# Tuning a nanobody against an ArnR1-like winged helix protein

The target is an ArnR1-like winged helix-turn-helix domain-containing protein from Nitrososphaerota.

Target sequence: MPLNAAGWSNRGWLEIIEFILLMCENGARKTHVMYRCNLNSKQINQYLEFLLDSGMLEMIQERPSSKRYIYKTTDLGKKFIAHYKQLASLFTKAPPPSLT

Starting nanobody, numbered sequentially: QVQLAESGGGLVQAGGSLRLSCAASGRTLRLVQMGWFRQAPGKERDFVAGIVVISGNTYYADSVKGRFTITRDNYKNTLYLQMDSLKPEDTAVYYCKGVLRRSGSGSVYDVWGQGTLVTVSS

This is the structural model for those sequences.
């Protein structure tokens, strides 16, 4: 997993996943997620398929009787968010001076 | 490609119970929702109950709440409808519906079973 912080276009896989799961906590359309993540349609489909397959997202009707389905973060997805935040907090310190 | 096969329909007296089954076969990993619908003669197909596959969250039509219970066995890929306190108004052909996500697109499509007849006599 790359930890390269050289640019926002090089975000790590886990960072992107956490962001998608946060946006979908109350339900979100694919186009909203794609726009907010700055991902093209192919990229967002790959992430969404992975999250659906892993059980971290589910698809639900936007409203009763609606033909539109949206993405909603599951309880497992919420656990991922919580654990990712805990893990990330361990790496918020500045690197040692001897490495710079 | 997913195929749905209903079973368990029949004739039952008012106040009785019946359990419907819907076996899902094929590429079932893309199922996102399953549900039961029913159609009485001369009427539109009406929603009865649904379940979100991943979370297990269930939804019911007002007319069946407290009498019908939808469940799903993930290992057998089988959907159930337990129907208690049956009324003559419940007489209909019952259909199983699956909602599948399309690969690579984020859209969905429906698959329907053949239907099973439930007749509730007074």
């Amino acid at each position: 997993m790359p930890l390269n912080a050289a640019g926002w276009s090089n975000r790590g896989w886990l960072e992107i996943i956490e962001f998608i799961l946060l946006m979908c906590e109350n339900g979100a359309r694919k186009t909203h997620v794609m726009y907010r993540c700055n991902l093209n349609s192919k990229q967002i489909n790959q992430y969404l398929e992975f999250l659906l397959d892993s059980g971290m997202l589910e698809m639900i009707q936007e409203r009763p009787s609606s033909k539109r389905y949206i993405y909603k973060t599951t309880d497992l997805g919420k656990k991922f968010i919580a654990h990712y935040k805990q893990l990330a907090s361990l790496f918020t310190k500045a690197p040692p001076p001897s490495l710079t | 490609q997913v195929q749905l096969a209903e079973s368990g329909g029949g004739l039952v007296q008012a106040g009785g119970s019946l359990r419907l089954s819907c076996a899902a076969s094929g590429r079932t990993l893309r199922l996102v929702q399953m549900g039961w619908f029913r159609q009485a003669p001369g009427k539109e197909r009406d929603f009865v109950a649904g379940i979100v596959v991943i979370s297990g969250n269930t939804y019911y039509a007002d007319s069946v709440k407290g009498r019908f219970t939808i469940t799903r066995d993930n290992y057998k890929n089988t959907l159930y409808l337990q129907m208690d306190s049956l009324k003559p108004e419940d007489t209909a052909v019952y259909y199983c519906k699956g909602v599948l996500r399309r690969s690579g697109s984020g859209s969905v499509y429906d698959v329907w079973g053949q239907g099973t007849l439930v007749t509730v006599s007074s």

Every structure and effect described here is a computed prediction, and none comes from measurement.

## The CDR loops and the target's helix and strand

Round 1 makes R30G+V52G in the starting design, the first baseline. The binder's R30, in CDR1, forms a salt bridge with target E49, while V52, in CDR2, rests against target E58 and I60. The variant's predicted grip is far looser than before, so the baseline stays. No reliable bound arrangement emerges. Glycine removes both side chains and can loosen loops, but neither change can be blamed individually.

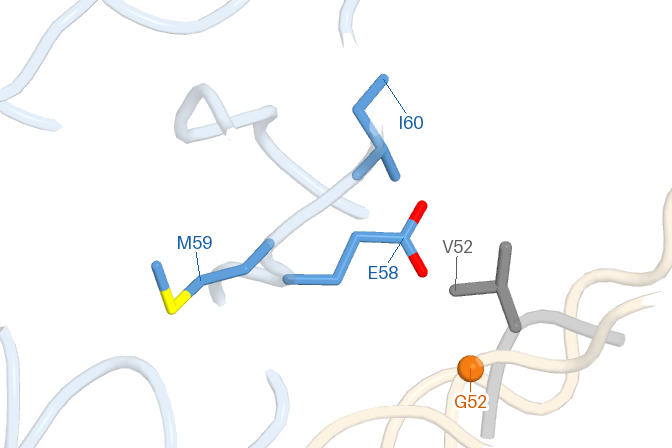
V52G beside target E58, M59 and I60, with the old side chain in gray, the new one in orange and target residues in blue. Dashes in these pictures mark polar contacts in a single prediction; some don't hold up in repeat predictions, and the text doesn't count them.

Round 2 tries R30G+R101Y. Along with R30's link to target E49, this alters CDR3's R101, which lies against target L52 and M59 and pairs with D53. The modelled complex seems far more loosely bound, and the pair is dropped. Its geometry is too uncertain to read, though giving up both salt bridges to the acidic helix together may be costly.

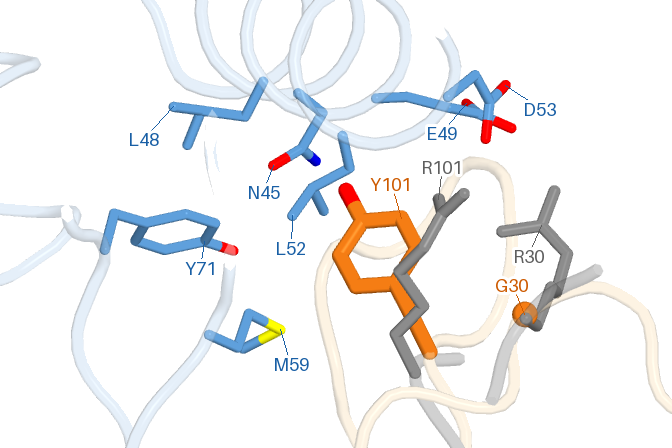
R101Y+R30G among target residues including E49, L52, D53 and M59.

Round 3 makes G106T in CDR3, where glycine only grazes target N45, M59 and Y71. This binder is predicted to grip worse and is set aside. Threonine reaches target L48 and Y71, and the binder's F47 meets target P64. However, the backbone of binder residues 104 and 105 loses hydrogen bonds to target N45 and K30, and the binder's Q33 leaves target Y69. The added side chain may shift the loop in this context.

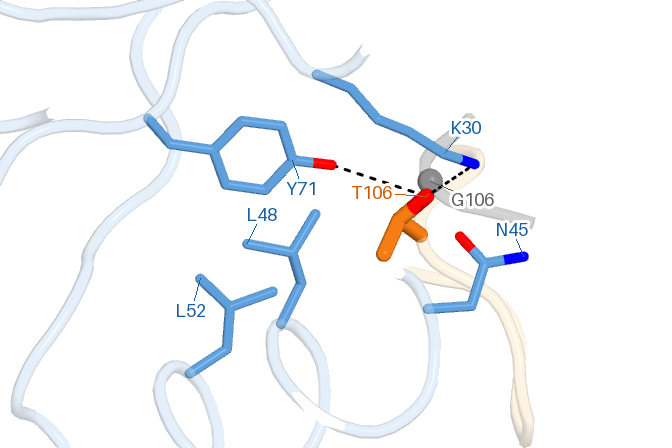
G106T with target K30, N45, L48, L52 and Y71.

Round 4 combines R101Y+G106T, replacing the arginine that pairs with target D53 and the glycine that makes little contact. Versus the baseline, the pair is predicted to bind better, and it becomes the new baseline. Y101 keeps the packing on target L52 and M59 and hydrogen-bonds to D53, including its backbone. T106 nestles against target L48, E49 and L52 and hydrogen-bonds to Y71. The binder's R30 now also pairs with target D53, while S103 bonds to target E49 and I54 reaches target T74. Since G106T alone scored as a setback, tyrosine appears to contribute, perhaps by helping the loop settle while R30 takes over the salt bridge.

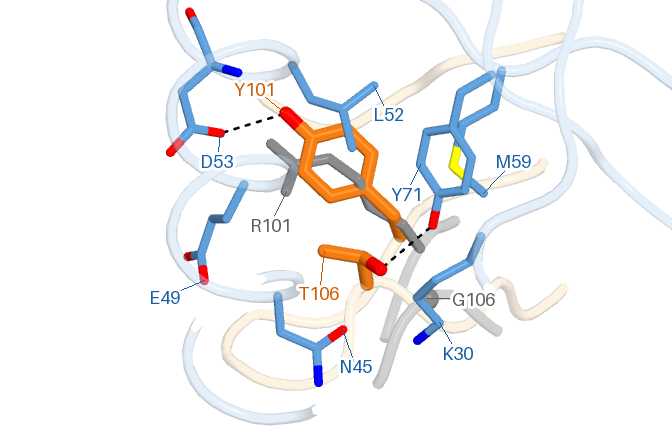
R101Y+G106T with target residues including E49, L52, D53, M59 and Y71.

## Along CDR3

Round 5 tries Y101N+S105L. Y101 spans target L52, M59 and D53, and S105's backbone bonds to target K30. The bottom line is much poorer predicted binding, so neither change is kept. The model finds no convincing placement. Asparagine lacks the ring's reach and nonpolar surface, although the leucine could also be responsible.

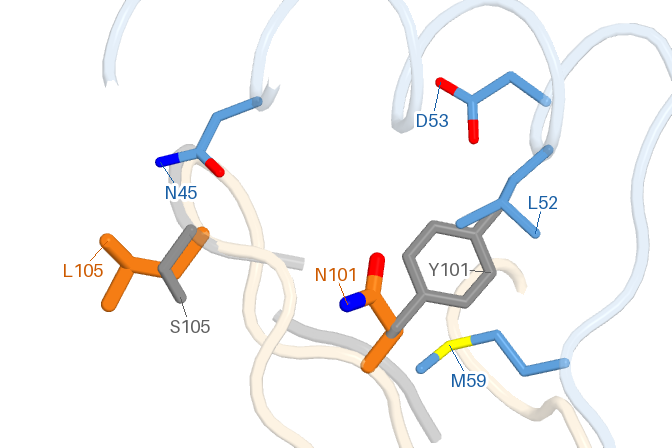
Y101N+S105L near target N45, L52, D53 and M59.

Round 6 makes V108L, where valine sits against target M59 and Y69. The variant's computed grip is looser than before, and valine stays. Leucine touches the same residues, but the binder's Y101 loses contact with M59. Leucine branches farther from the backbone and may disturb the shared packing around that methionine.

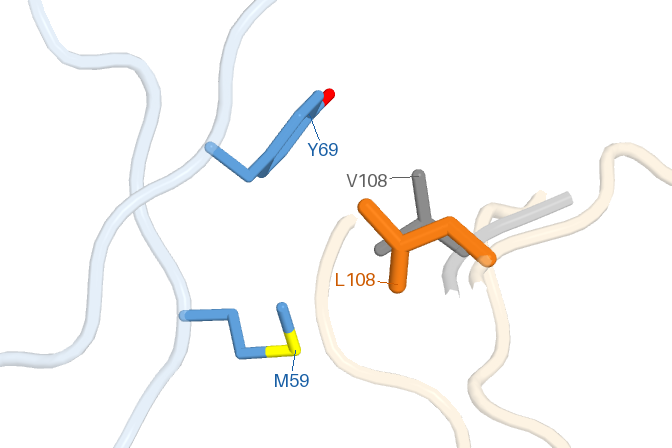
V108L against target M59 and Y69.

Round 7 makes S105G, at the serine whose backbone bonds to target K30. The modelled complex seems more loosely bound, so the baseline holds. G105 has no lasting contact, and neighboring T106 leaves target L52. Glycine can form the same backbone bond in principle, so extra loop flexibility is the likely cost.

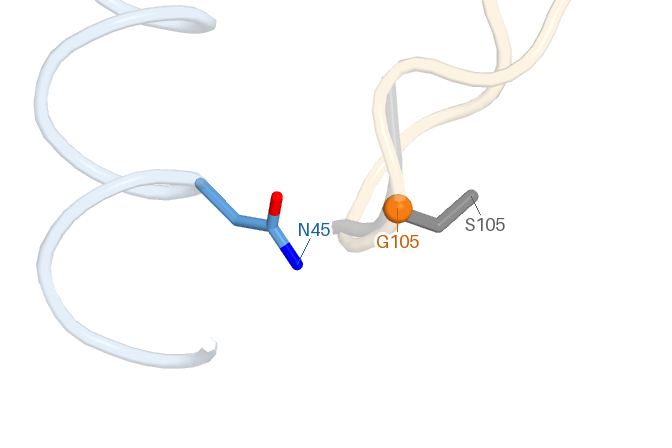
S105G near target N45.

Round 8 tries V99R+V108I. Both valines touch target Y69, and V108 also touches M59. This binder is predicted to grip far worse and is discarded. No dependable complex is available to inspect. A long, charged arginine could fit poorly beside the aromatic ring, but this round cannot separate the changes.

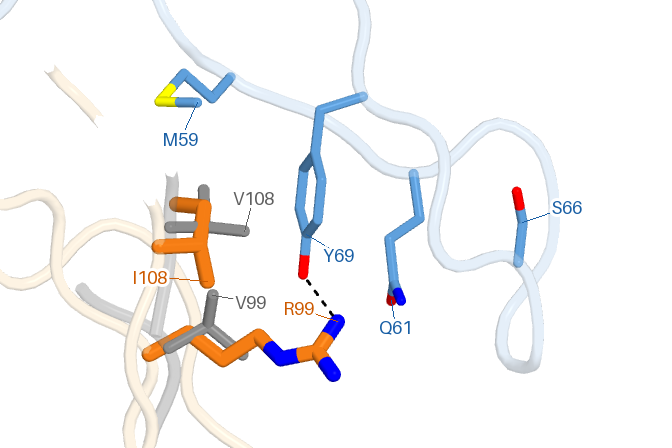
V108I+V99R with target M59, Q61, S66 and Y69.

Round 9 makes Y101G, removing the side chain that covers target L52 and M59 and bonds to D53. Versus the baseline, it is expected to bind far worse, and tyrosine stays. The binder no longer settles into a credible position. This single change suggests that the tyrosine anchors the interface, possibly steadying the loop too.

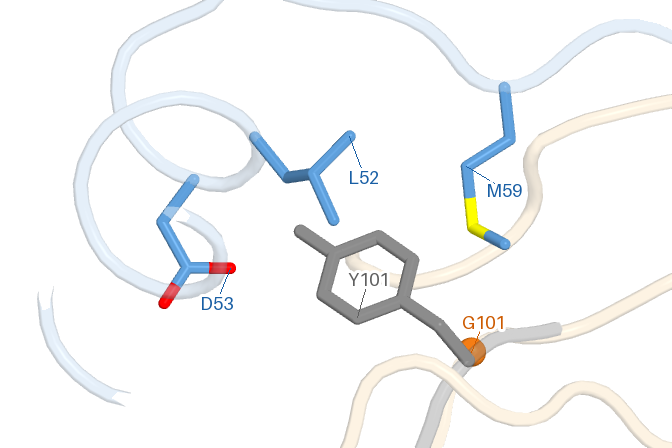
Y101G with target L52, D53 and M59.

Round 10 makes S105D+T106L. S105's backbone bonds to target K30, while T106 touches target L48, E49 and L52 and bonds to Y71. The predicted result is improved binding, and the pair enters the baseline. D105 retains the backbone bond. L106 gives up the hydrogen bond but packs against target N45, L48, E49, L52 and Y71. Leucine plausibly fills this largely nonpolar patch better, and aspartate may suit the nearby lysine, though neither change is tested alone.

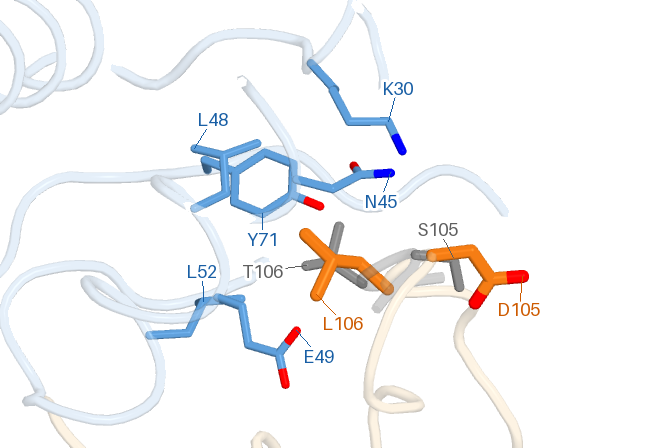
T106L+S105D with target K30, N45, L48, E49, L52 and Y71.

## CDR1 and CDR2 at the target's strands

Round 11 tries Q33N+S55N. The binder's Q33 now only brushes target M59, I60, Q61 and Y69, while S55 bonds to target E58 through both backbone and side chain. The variant's predicted grip is far looser, and it is rejected. N33 gains a hydrogen bond to target Y69, but N55 keeps only the side-chain link to E58. The binder's I54 also leaves target T74, and D105 loses its bond to target K30. A displaced CDR2 may outweigh the new bond, although either change could be at fault.

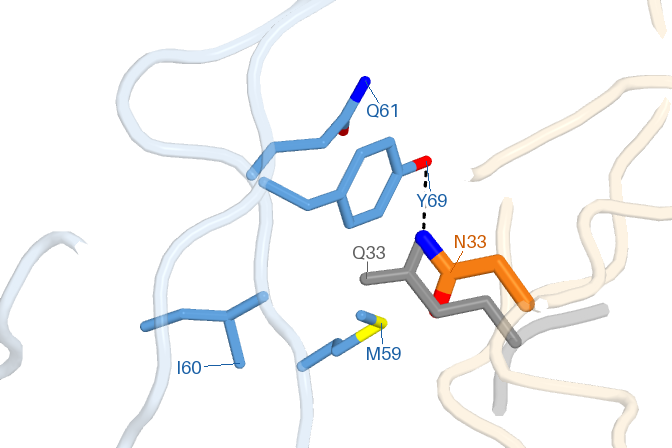
Q33N with target M59, I60, Q61 and Y69.

Round 12 makes V52Y, where the binder's valine rests on target I60. The modelled complex seems more tightly bound, making this the new baseline. Tyrosine keeps that packing and reaches the backbone of target Q61 with a hydrogen bond. The binder's V32 and Q33 now both pack against target Y69, and Q33 bonds to it as well. The longer side chain, with its polar tip, appears to seat both loops more closely against the strands.

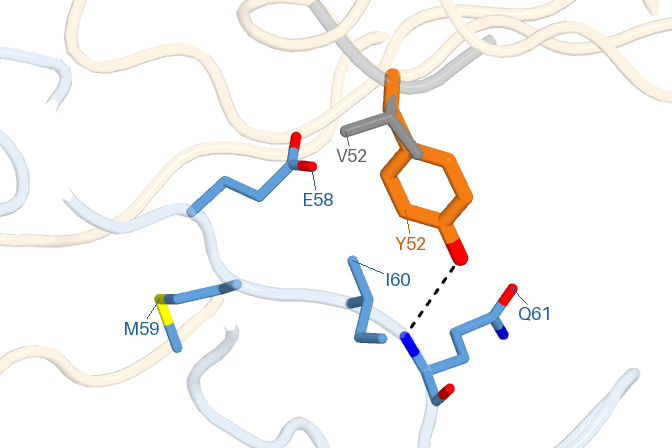
V52Y beside target E58, M59, I60 and Q61.

## Around target E49, M59 and Y69

Round 13 makes S103A+V108I in CDR3. S103 hydrogen-bonds to target E49, and V108 lies against target M59 and Y69. This binder is predicted to grip about the same, so the baseline is unchanged. Alanine scarcely meets E49, while isoleucine preserves valine's contacts. The binder's Y52 adds a bond to target Q61, and I54 leaves target G55. Unless the effects cancel, the serine's bond matters little and isoleucine, branched like valine, is tolerated.

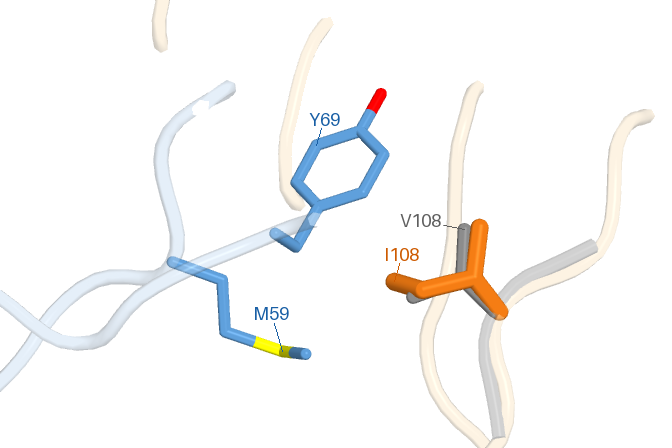
V108I against target M59 and Y69.

Round 14 tries R30Y+Y101V. R30 forms salt bridges with target E49 and D53, and Y101 touches target L52 and M59 and bonds to D53. Versus the baseline, the pair is predicted to bind worse and is dropped. Y30 packs against and bonds to E49, but V101 reaches only M59. The binder's V32 and V108 both lose target M59, and V32 also loses Y69. Valine is probably too short to replace the ring, though R30Y may share the cost.

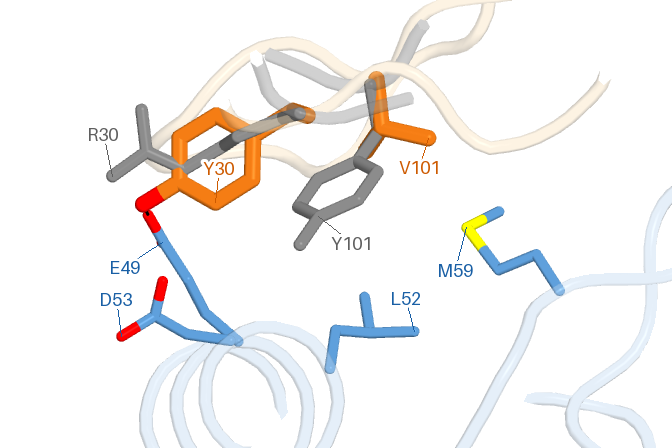
Y101V+R30Y with target E49, L52, D53 and M59.

Round 15 makes V108F, again at the valine against target M59 and Y69. The bottom line is much poorer predicted binding, so valine remains. Phenylalanine touches both residues, and the binder's Y101 regains its bond to the backbone of target D53. Meanwhile, V32 leaves target Y69 and I54 leaves target G55. Crowding is plausible, but these modest shifts do not explain so large a drop.

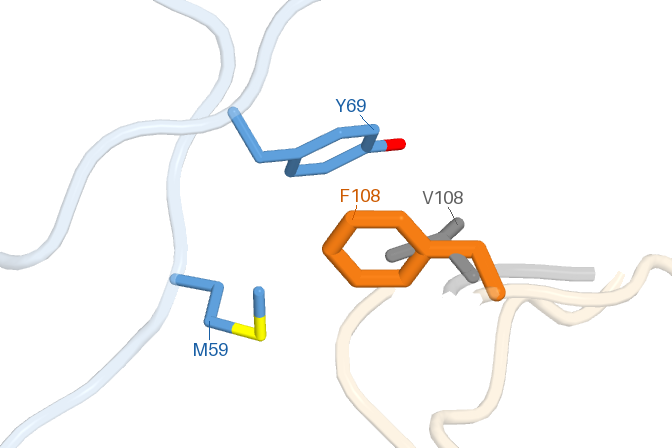
V108F against target M59 and Y69.

Round 16 makes R30G+V99S. R30 pairs with target E49 and D53, while V99 now only skims target Y69. The variant's computed grip is about as tight as before, and the baseline stands. G30 makes no sustained contact, S99 stays marginal, and the binder's Q33 loses its packing on target Y69. R30's salt bridges therefore seem dispensable here, perhaps because the improved interface can hold without them.

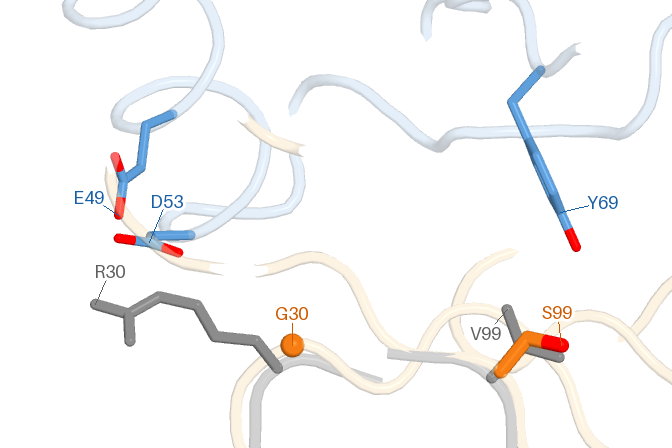
R30G+V99S with target E49, D53 and Y69.

## What the target asks of a binder

The best design is the baseline from round 12, carrying V52Y+R101Y+S105D+G106L. It is predicted to bind far better than the starting nanobody, with a confidently modelled interface.

Final sequence: QVQLAESGGGLVQAGGSLRLSCAASGRTLRLVQMGWFRQAPGKERDFVAGIYVISGNTYYADSVKGRFTITRDNYKNTLYLQMDSLKPEDTAVYYCKGVLYRSGDLSVYDVWGQGTLVTVSS

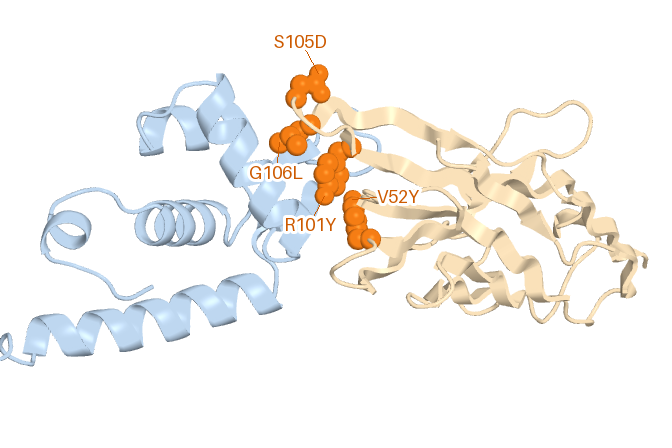
The whole final complex, with the target in pale blue, the binder in pale orange and the changed side chains as orange spheres.

Against the target's helix, the predictions favor tyrosine at binder position 101, covering target L52 and M59 while bonding to D53. They also favor leucine at 106, against target L48, L52 and Y71, in combination with aspartate at 105. The aspartate's own role is uncertain, since its bond to target K30 is not among the final contacts.

Along the strands, they favor tyrosine at binder position 52, reaching target I60 and the Q61 backbone, and a compact, valine-like side chain at 108, against target M59 and Y69. The binder's Q33 and S55 are worth retaining for their bonds to target Y69 and E58, although they are only tested together.

The models argue against small residues at binder position 101, glycine at 105, and leucine or phenylalanine at 108. Arginine at 99 and glycine at 52 are suspect, though each appears only in a pair. Once the main packing is in place, the polar contacts of binder residues 30 and 103 look less important than side chains that fit without displacing their neighbors.